# Nanobody substitutions against a DJ-1/PfpI family protein from Brachyspira intermedia

Target sequence: MIKYFVDNNLTIGAICHGQQTLISAKVLEGKDATCYIGIRDDLMNAKANYKDEKVVVCGNIITSRCPDDLPYFAKEIIKKLK

Starting nanobody (VHH): QVQLVESGGGSVQAGGSLRLSCAASGNIEGPLILGWFRQGPGKEREGVASIIIAFDYPYYTDSVKGRFTISQDNAKNTIYLQMNSLKPEDTAMYFCAGVEFEMTDGIFILLRPYWGRGTQVTVSS

Structure prediction before any mutation:
Amino acid sequence: MIKYFVDNNLTIGAICHGQQTLISAKVLEGKDATCYIGIRDDLMNAKANYKDEKVVVCGNIITSRCPDDLPYFAKEIIKKLK
Amino acid sequence: QVQLVESGGGSVQAGGSLRLSCAASGNIEGPLILGWFRQGPGKEREGVASIIIAFDYPYYTDSVKGRFTISQDNAKNTIYLQMNSLKPEDTAMYFCAGVEFEMTDGIFILLRPYWGRGTQVTVSS
Repeated sequence: MIKYFVDNNLTIGAICHGQQTLISAKVLEGKDATCYIGIRDDLMNAKANYKDEKVVVCGNIITSRCPDDLPYFAKEIIKKLK
Repeated sequence: QVQLVESGGGSVQAGGSLRLSCAASGNIEGPLILGWFRQGPGKEREGVASIIIAFDYPYYTDSVKGRFTISQDNAKNTIYLQMNSLKPEDTAMYFCAGVEFEMTDGIFILLRPYWGRGTQVTVSS
């Protein structure tokens, strides 16, 4: 369950429309995020701080807009390795 | 558990080339993101290049773009880093790193991170 991962500070990524699942889990309020442009209003209605960037990192939540952004998404995921 | 084994490091003159390999083995539960990090003398560890094995979407840091090429062999869960036009500032310990993930409905859940032991690359003037 997505909420379990967020509550335990486990890293979660979402790309494109996957952010709709994060919106449904109610984990984005007050958090910086990006998404596919077609669901931007949904993200904003969930009270997330929308950023139009290739990848947005907010704590343990990493989001990207589209498949063209996957290289930047993957780079940030690997950077979470400590 | 997954193990990452690097090979291919060594010493070369500036302008030369080296090819690094990183093979992932063990109990791999899901797809992998693999990448190369490096740590030069007195510097913080930095990401160099990465790839999502299933999607072949490479990323490069600006300082190596155009000179380094990451590639993969999906059948062997192996990535390679072809390093051309090497410069003394590329001298570093190069680490392979990876993370297994699960993907469902556009959500990526990180399962387990892994690090290799590193391989030294030295570029002389």

The site was largely hydrophobic, combining a target strand (Ile12 to Ile15) with helical residues such as Phe5, Leu70, Phe73, Ala74, Ile77, Ile78 and Leu81. The binder's CDR3 lay along the strand, with backbone hydrogen bonds from Gly106 to target Ile15 and from Phe108 to target Gly13. CDR1, CDR2 and the framework covered the target's C-terminal helix.

All structures and binding changes here were predicted computationally, and none was confirmed by measurement. Each round started from the best design so far, the parent sequence, and was compared with it. Numbering is sequential along each chain.

## Round 1: F108Y+I109V

The F108Y+I109V variant gained predicted affinity. In CDR3, Phe108 had touched target Gly13, Ile15 and Phe73, while Ile109 rested on target Phe5. Afterwards Tyr108 lay against target Ile2 and Ala14, and Val109 took over the Gly13 backbone bond and sat on target Phe73 and Ile77. Binder Val99 and Phe101 also picked up helix contacts.

The loop apparently slid along the strand by one residue, perhaps fitting the hydrophobic surface better. Neither substitution was tested alone, and both were carried forward.

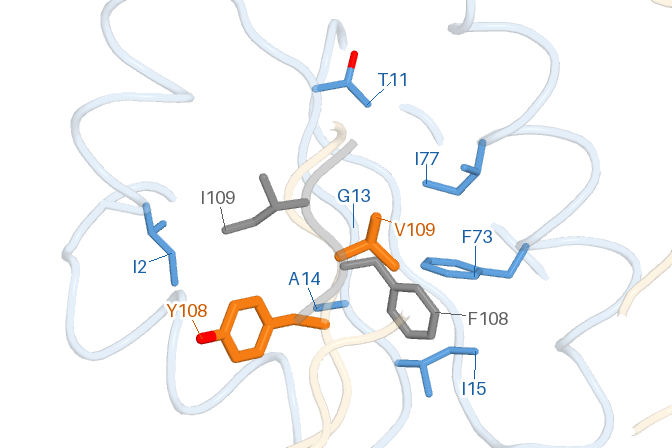
F108Y+I109V near target Ile2, Gly13, Ala14, Phe73 and Ile77, with old side chains gray, new ones orange and target residues blue. Only one of the repeated predictions is pictured each time, with dashes for its possible hydrogen bonds; the text follows the consensus of the predictions, so the two can differ.

## Round 2: G106R+L111I

With G106R+L111I, predicted affinity decreased. Gly106 had only grazed target Gly18, but Leu111, also in CDR3, had a backbone bond to target Thr11 and side-chain neighbours in target Thr11, Lys80 and Leu81. The variant could not be placed reliably. Arginine may have crowded the loop, or isoleucine's earlier branch point may have fitted poorly. The pair was dropped.

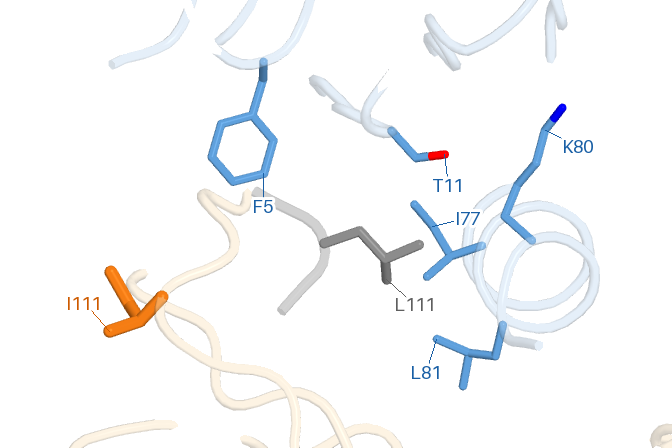
L111I, laid onto the earlier design's pose, near target Thr11, Lys80 and Leu81.

## Round 3: P113N

The P113N binder was predicted to underperform the parent sequence. This CDR3 position touched target Leu81 as either residue, but the pose shifted. Binder Phe101 traded target Leu70 and Phe73 for Ile77, binder Ile33 left target Ile78, and binder Ile107 reached target Thr21 and Leu22. Removing proline's backbone constraint may have let the loop settle less favorably in this background, and the parent was retained.

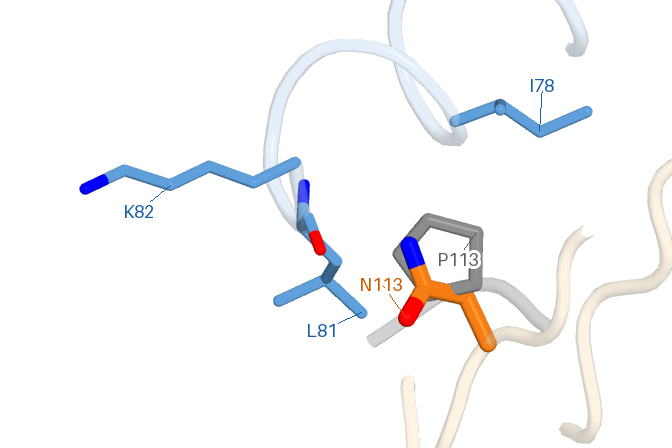
P113N near target Ile78, Leu81 and Lys82, with the old binder laid onto the new pose.

## Round 4: D105N

The D105N variant lost affinity in the prediction. The backbone of CDR3 Asp105 had hydrogen-bonded to target Thr21, whereas Asn105 merely brushed target His17, Gly18 and Thr21. Binder Ile33 and Val99 also lost helix contacts. Since the missing bond came from the backbone, the neutral amide probably acted indirectly, by altering the loop's shape. Asp105 stayed.

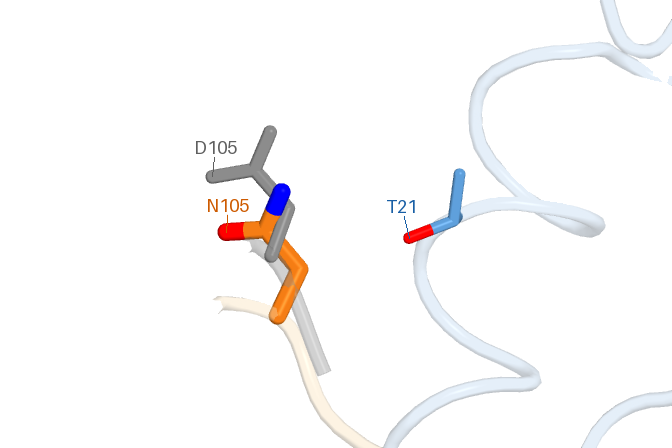
D105N beside target Thr21.

## Round 5: L111R

As a result of L111R, computed affinity fell. Arg111 kept none of leucine's steady contacts, including the backbone bond to target Thr11. In the shifted pose, binder Ile107 gained side-chain contacts but lost its backbone bond to target Ile15, and binder Phe101 left target Leu70 and Phe73. A long cation was likely a poor replacement for a hydrophobic anchor between target Leu81 and the positively charged Lys80, and it was discarded.

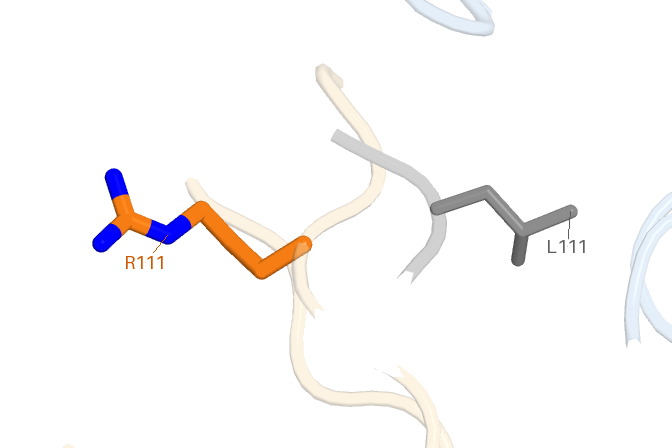
L111R, with the old binder laid onto the new pose and no target residue close enough to draw.

## Round 6: Y59V+G106L

Y59V+G106L left the binder far behind the parent sequence in predicted binding. CDR2 Tyr59 had leaned on target Lys75, and Gly106 lay just by target Gly18. No trustworthy pose emerged. Valine may have been too short to reach the lysine, and both tests of a bulky residue at 106 did worse, although each had a second substitution alongside. The pair was not kept.

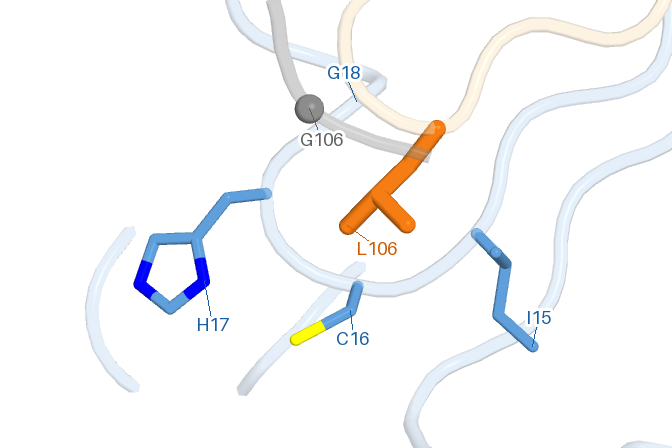
G106L near target Ile15, Cys16, His17 and Gly18.

## Round 7: V109T

The V109T variant lost a great deal of predicted affinity. Val109 had bonded to the target Gly13 backbone while nestling against target Phe73 and Ile77, and with threonine the binding mode became uncertain. The two side chains are nearly the same shape, so the likely cost was placing a hydroxyl on a nonpolar patch with no partner for it. Valine remained.

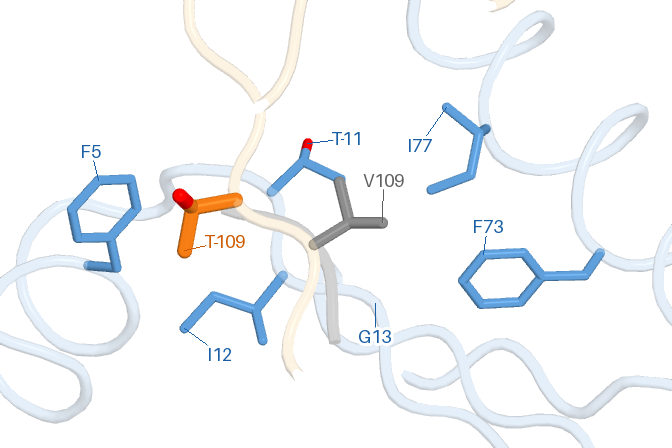
V109T near target Gly13, Phe73 and Ile77.

## Round 8: V99L+I107T

With V99L+I107T, modelled affinity dropped sharply. In CDR3, Val99 had contacted target Ile77 and Leu81, and Ile107 had both bonded to and packed against target Ile15. The new complex was too uncertain to interpret. Leucine might have crowded the helix, or threonine might have weakened the hydrophobic packing on the strand. Both were dropped.

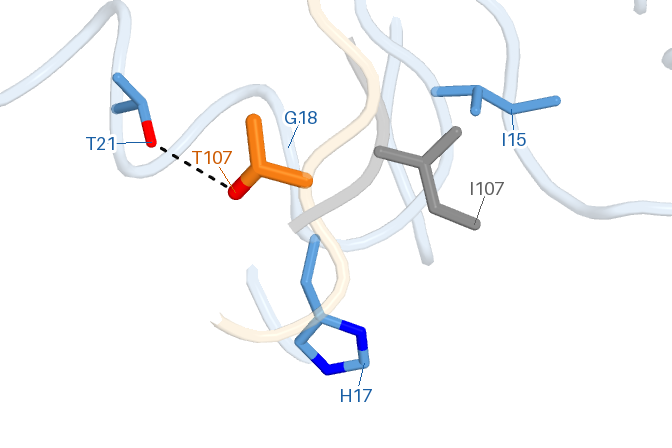
I107T near target Ile15, His17, Gly18 and Thr21.

## Round 9: L111G

The L111G binder was predicted to perform far below the parent sequence, and it had no dependable pose. Glycine removed the side chain that had met target Thr11, Lys80 and Leu81, and probably loosened the backbone that bonded to Thr11. Together with the arginine and isoleucine variants, this suggested that the pose relied on leucine's shape and hydrophobicity. Leu111 stayed.

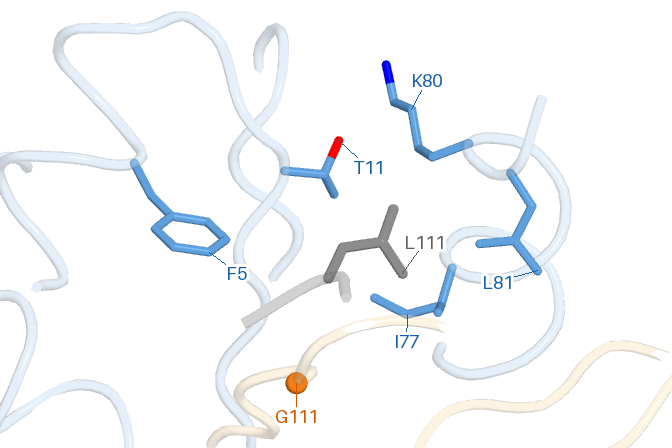
L111G, laid onto the earlier design's pose, near target Thr11, Ile77, Lys80 and Leu81.

## Round 10: Y57M+V109S

The Y57M+V109S variant suffered a large predicted loss of affinity. CDR2 Tyr57 had rested on target Pro71, and Val109 on target Phe73 and Ile77. No convincing placement was found. Serine repeated the polar change made in round 7 with less bulk, which could account for the result, though losing the aromatic ring against proline may have contributed. Neither was retained.

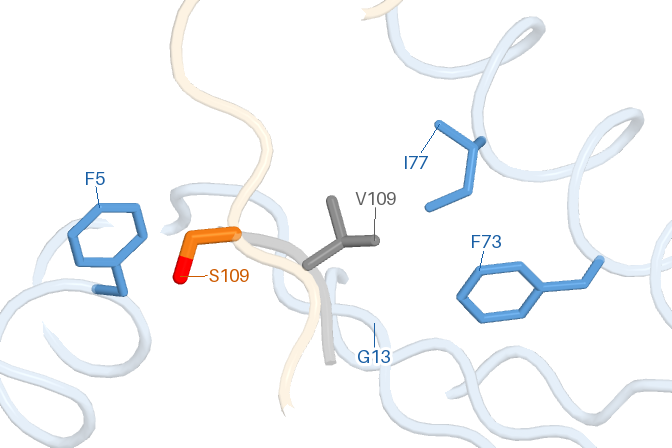
V109S near target Phe5, Gly13, Phe73 and Ile77.

## Round 11: R112W

As a result of R112W, predicted affinity decreased. CDR3 Arg112 had lain against target Phe5, but tryptophan found no lasting contact. The pose moved, and binder Ile33, Val99 and Phe101 lost target Ile78, Ile77 and Leu70, respectively. The rigid indole may have been unable to follow arginine's flexible path to Phe5. The parent was unchanged.

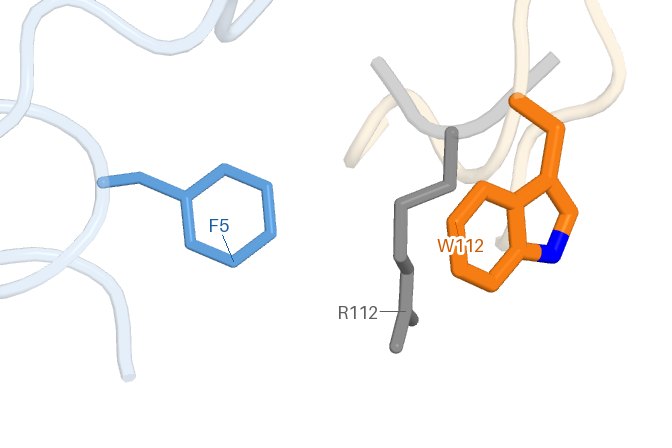
R112W beside target Phe5.

## Round 12: I33E

The I33E binder was predicted to outperform the parent sequence. CDR1 Ile33 had touched target Ala74, Ile77 and Ile78, while Glu33 made no steady contact. The binder repositioned, bringing its CDR2 Phe55 onto target Ile15 and Phe73 and its Tyr57 onto target Leu70. Binder Ile52 and Phe101 gave up Leu70, and binder Val99 left Ile77.

Glutamate is a poor match for that nonpolar patch, so the benefit probably came from the new pose and its aromatic packing. I33E joined the parent sequence.

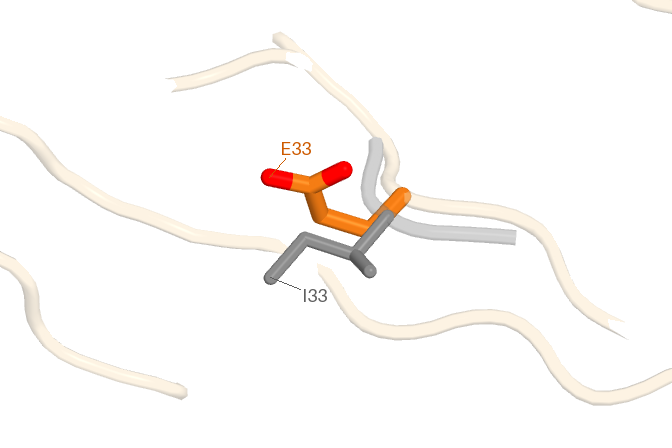
I33E, with the old binder laid onto the new pose and no target residue within drawing range.

## Round 13: A54E+D105E

The A54E+D105E variant lost much of its predicted affinity. CDR2 Ala54 had no regular target contact, while Asp105 touched target Thr21 and bonded to it through the backbone. The variant's pose was unreliable. As in round 4, replacing aspartate may have disturbed the loop, but the added charge at 54 could also have been responsible. The pair was discarded.

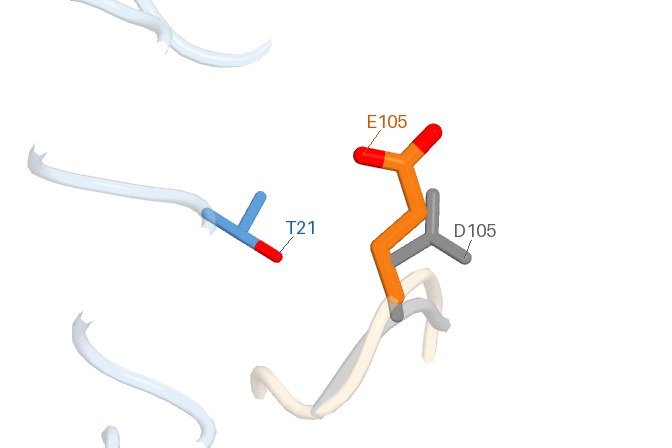
D105E beside target Thr21.

## Round 14: I52L+P113N

With I52L+P113N, computed affinity rose substantially. In CDR2, Ile52 had touched only target Ala74, and Leu52 reached Ile78 as well. Pro113 had by now lost steady contact, whereas Asn113 met target Leu81. Framework Trp115 gained contact with Leu81 and a hydrogen bond to the target Lys82 backbone, and binder Ile107 reached target Gly18.

P113N alone had been unfavorable in round 3. Either leucine supplied the gain or asparagine suited the pose that followed I33E, and the pairing could not separate these. Both were carried forward.

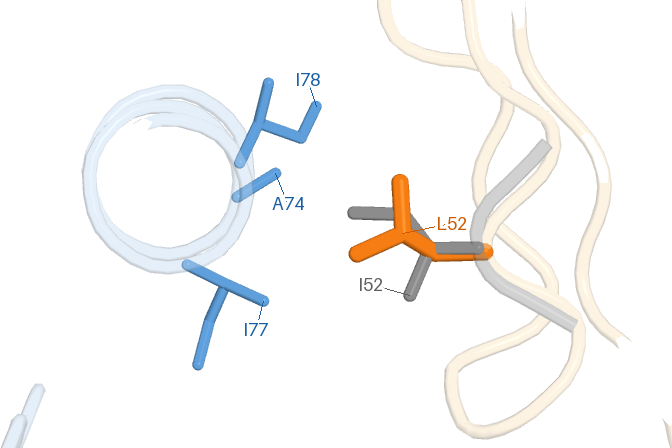
I52L near target Ala74, Ile77 and Ile78.

## Round 15: P58T

The P58T binder bettered the parent sequence in predicted binding. Neither residue at this CDR2 position consistently touched the target, and binder Ile107 lost its contact with target Gly18, so the contacts did not explain the gain. A freer backbone between Tyr57 and Tyr59 was one possibility. P58T was kept.

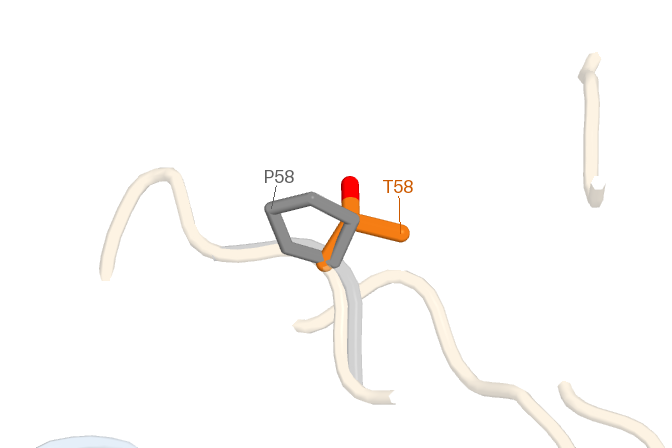
P58T, with no target residue near enough to be drawn.

## Round 16: L110F

The L110F variant lost predicted affinity. CDR3 Leu110 now held the backbone bond to target Thr11 and touched Thr11 and Leu81. Phenylalanine preserved these and added target Ile77 and Lys80. The extra contacts did not account for the decline, though the larger ring may have strained the fit. Leucine was retained.

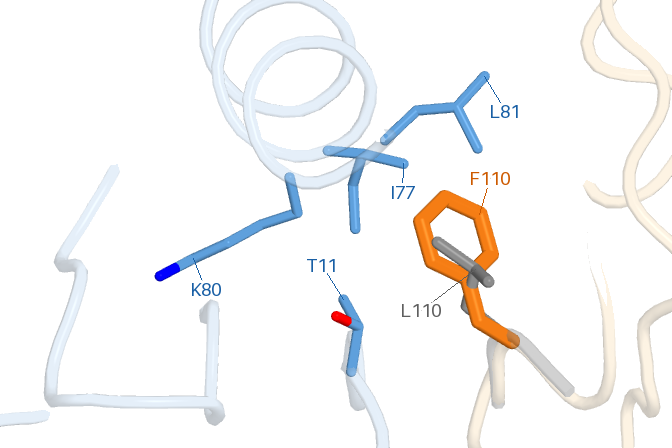
L110F near target Thr11, Ile77, Lys80 and Leu81.

## The resulting design

The best design came from round 15 and carried I33E+I52L+P58T+F108Y+I109V+P113N. It had a confidently modelled interface and was predicted to bind far better than the start.

Its sequence: QVQLVESGGGSVQAGGSLRLSCAASGNIEGPLELGWFRQGPGKEREGVASILIAFDYTYYTDSVKGRFTISQDNAKNTIYLQMNSLKPEDTAMYFCAGVEFEMTDGIYVLLRNYWGRGTQVTVSS

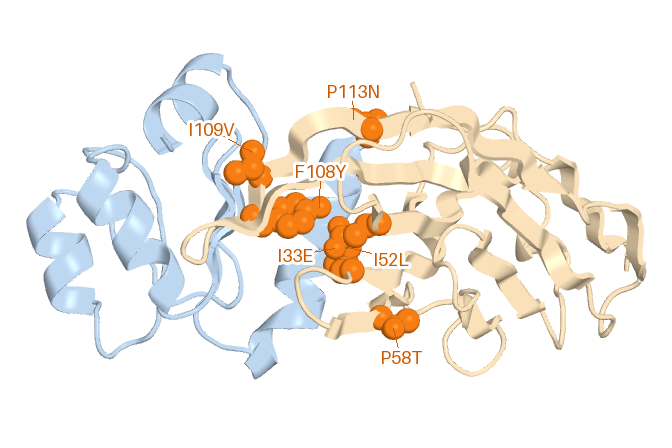
The whole final complex, with the target pale blue, the binder pale orange and side chains that differ from the start as orange spheres.

## What this target wants from a binder

The predictions favored a CDR3 paired with the target strand and lined with hydrophobic side chains. In the best design, binder Tyr108 bonded to target Gly13 and binder Leu110 to target Thr11, restoring the starting register. Binder Ile107 covered target Ile2, Thr21 and Leu22, and binder Val109 covered target Phe5 and Leu10. Aspartate was preferred at 105, beside target Thr21.

On the helix, the models favored CDR2 aromatics at 55, 57 and 59, spanning target Leu70 to Ile78, with an aliphatic Leu52 on target Ala74. Binder Phe37, Val99, Asn113 and Trp115 gathered around target Leu81.

The predictions argued against polar residues at 109, larger rings at 110 and 112, and, less certainly, bulk at 106. Replacing Leu111 was unfavorable in the earlier pose, although it lay outside the final interface. Because positions changed roles as the binder moved, each preference is best rechecked in the current pose.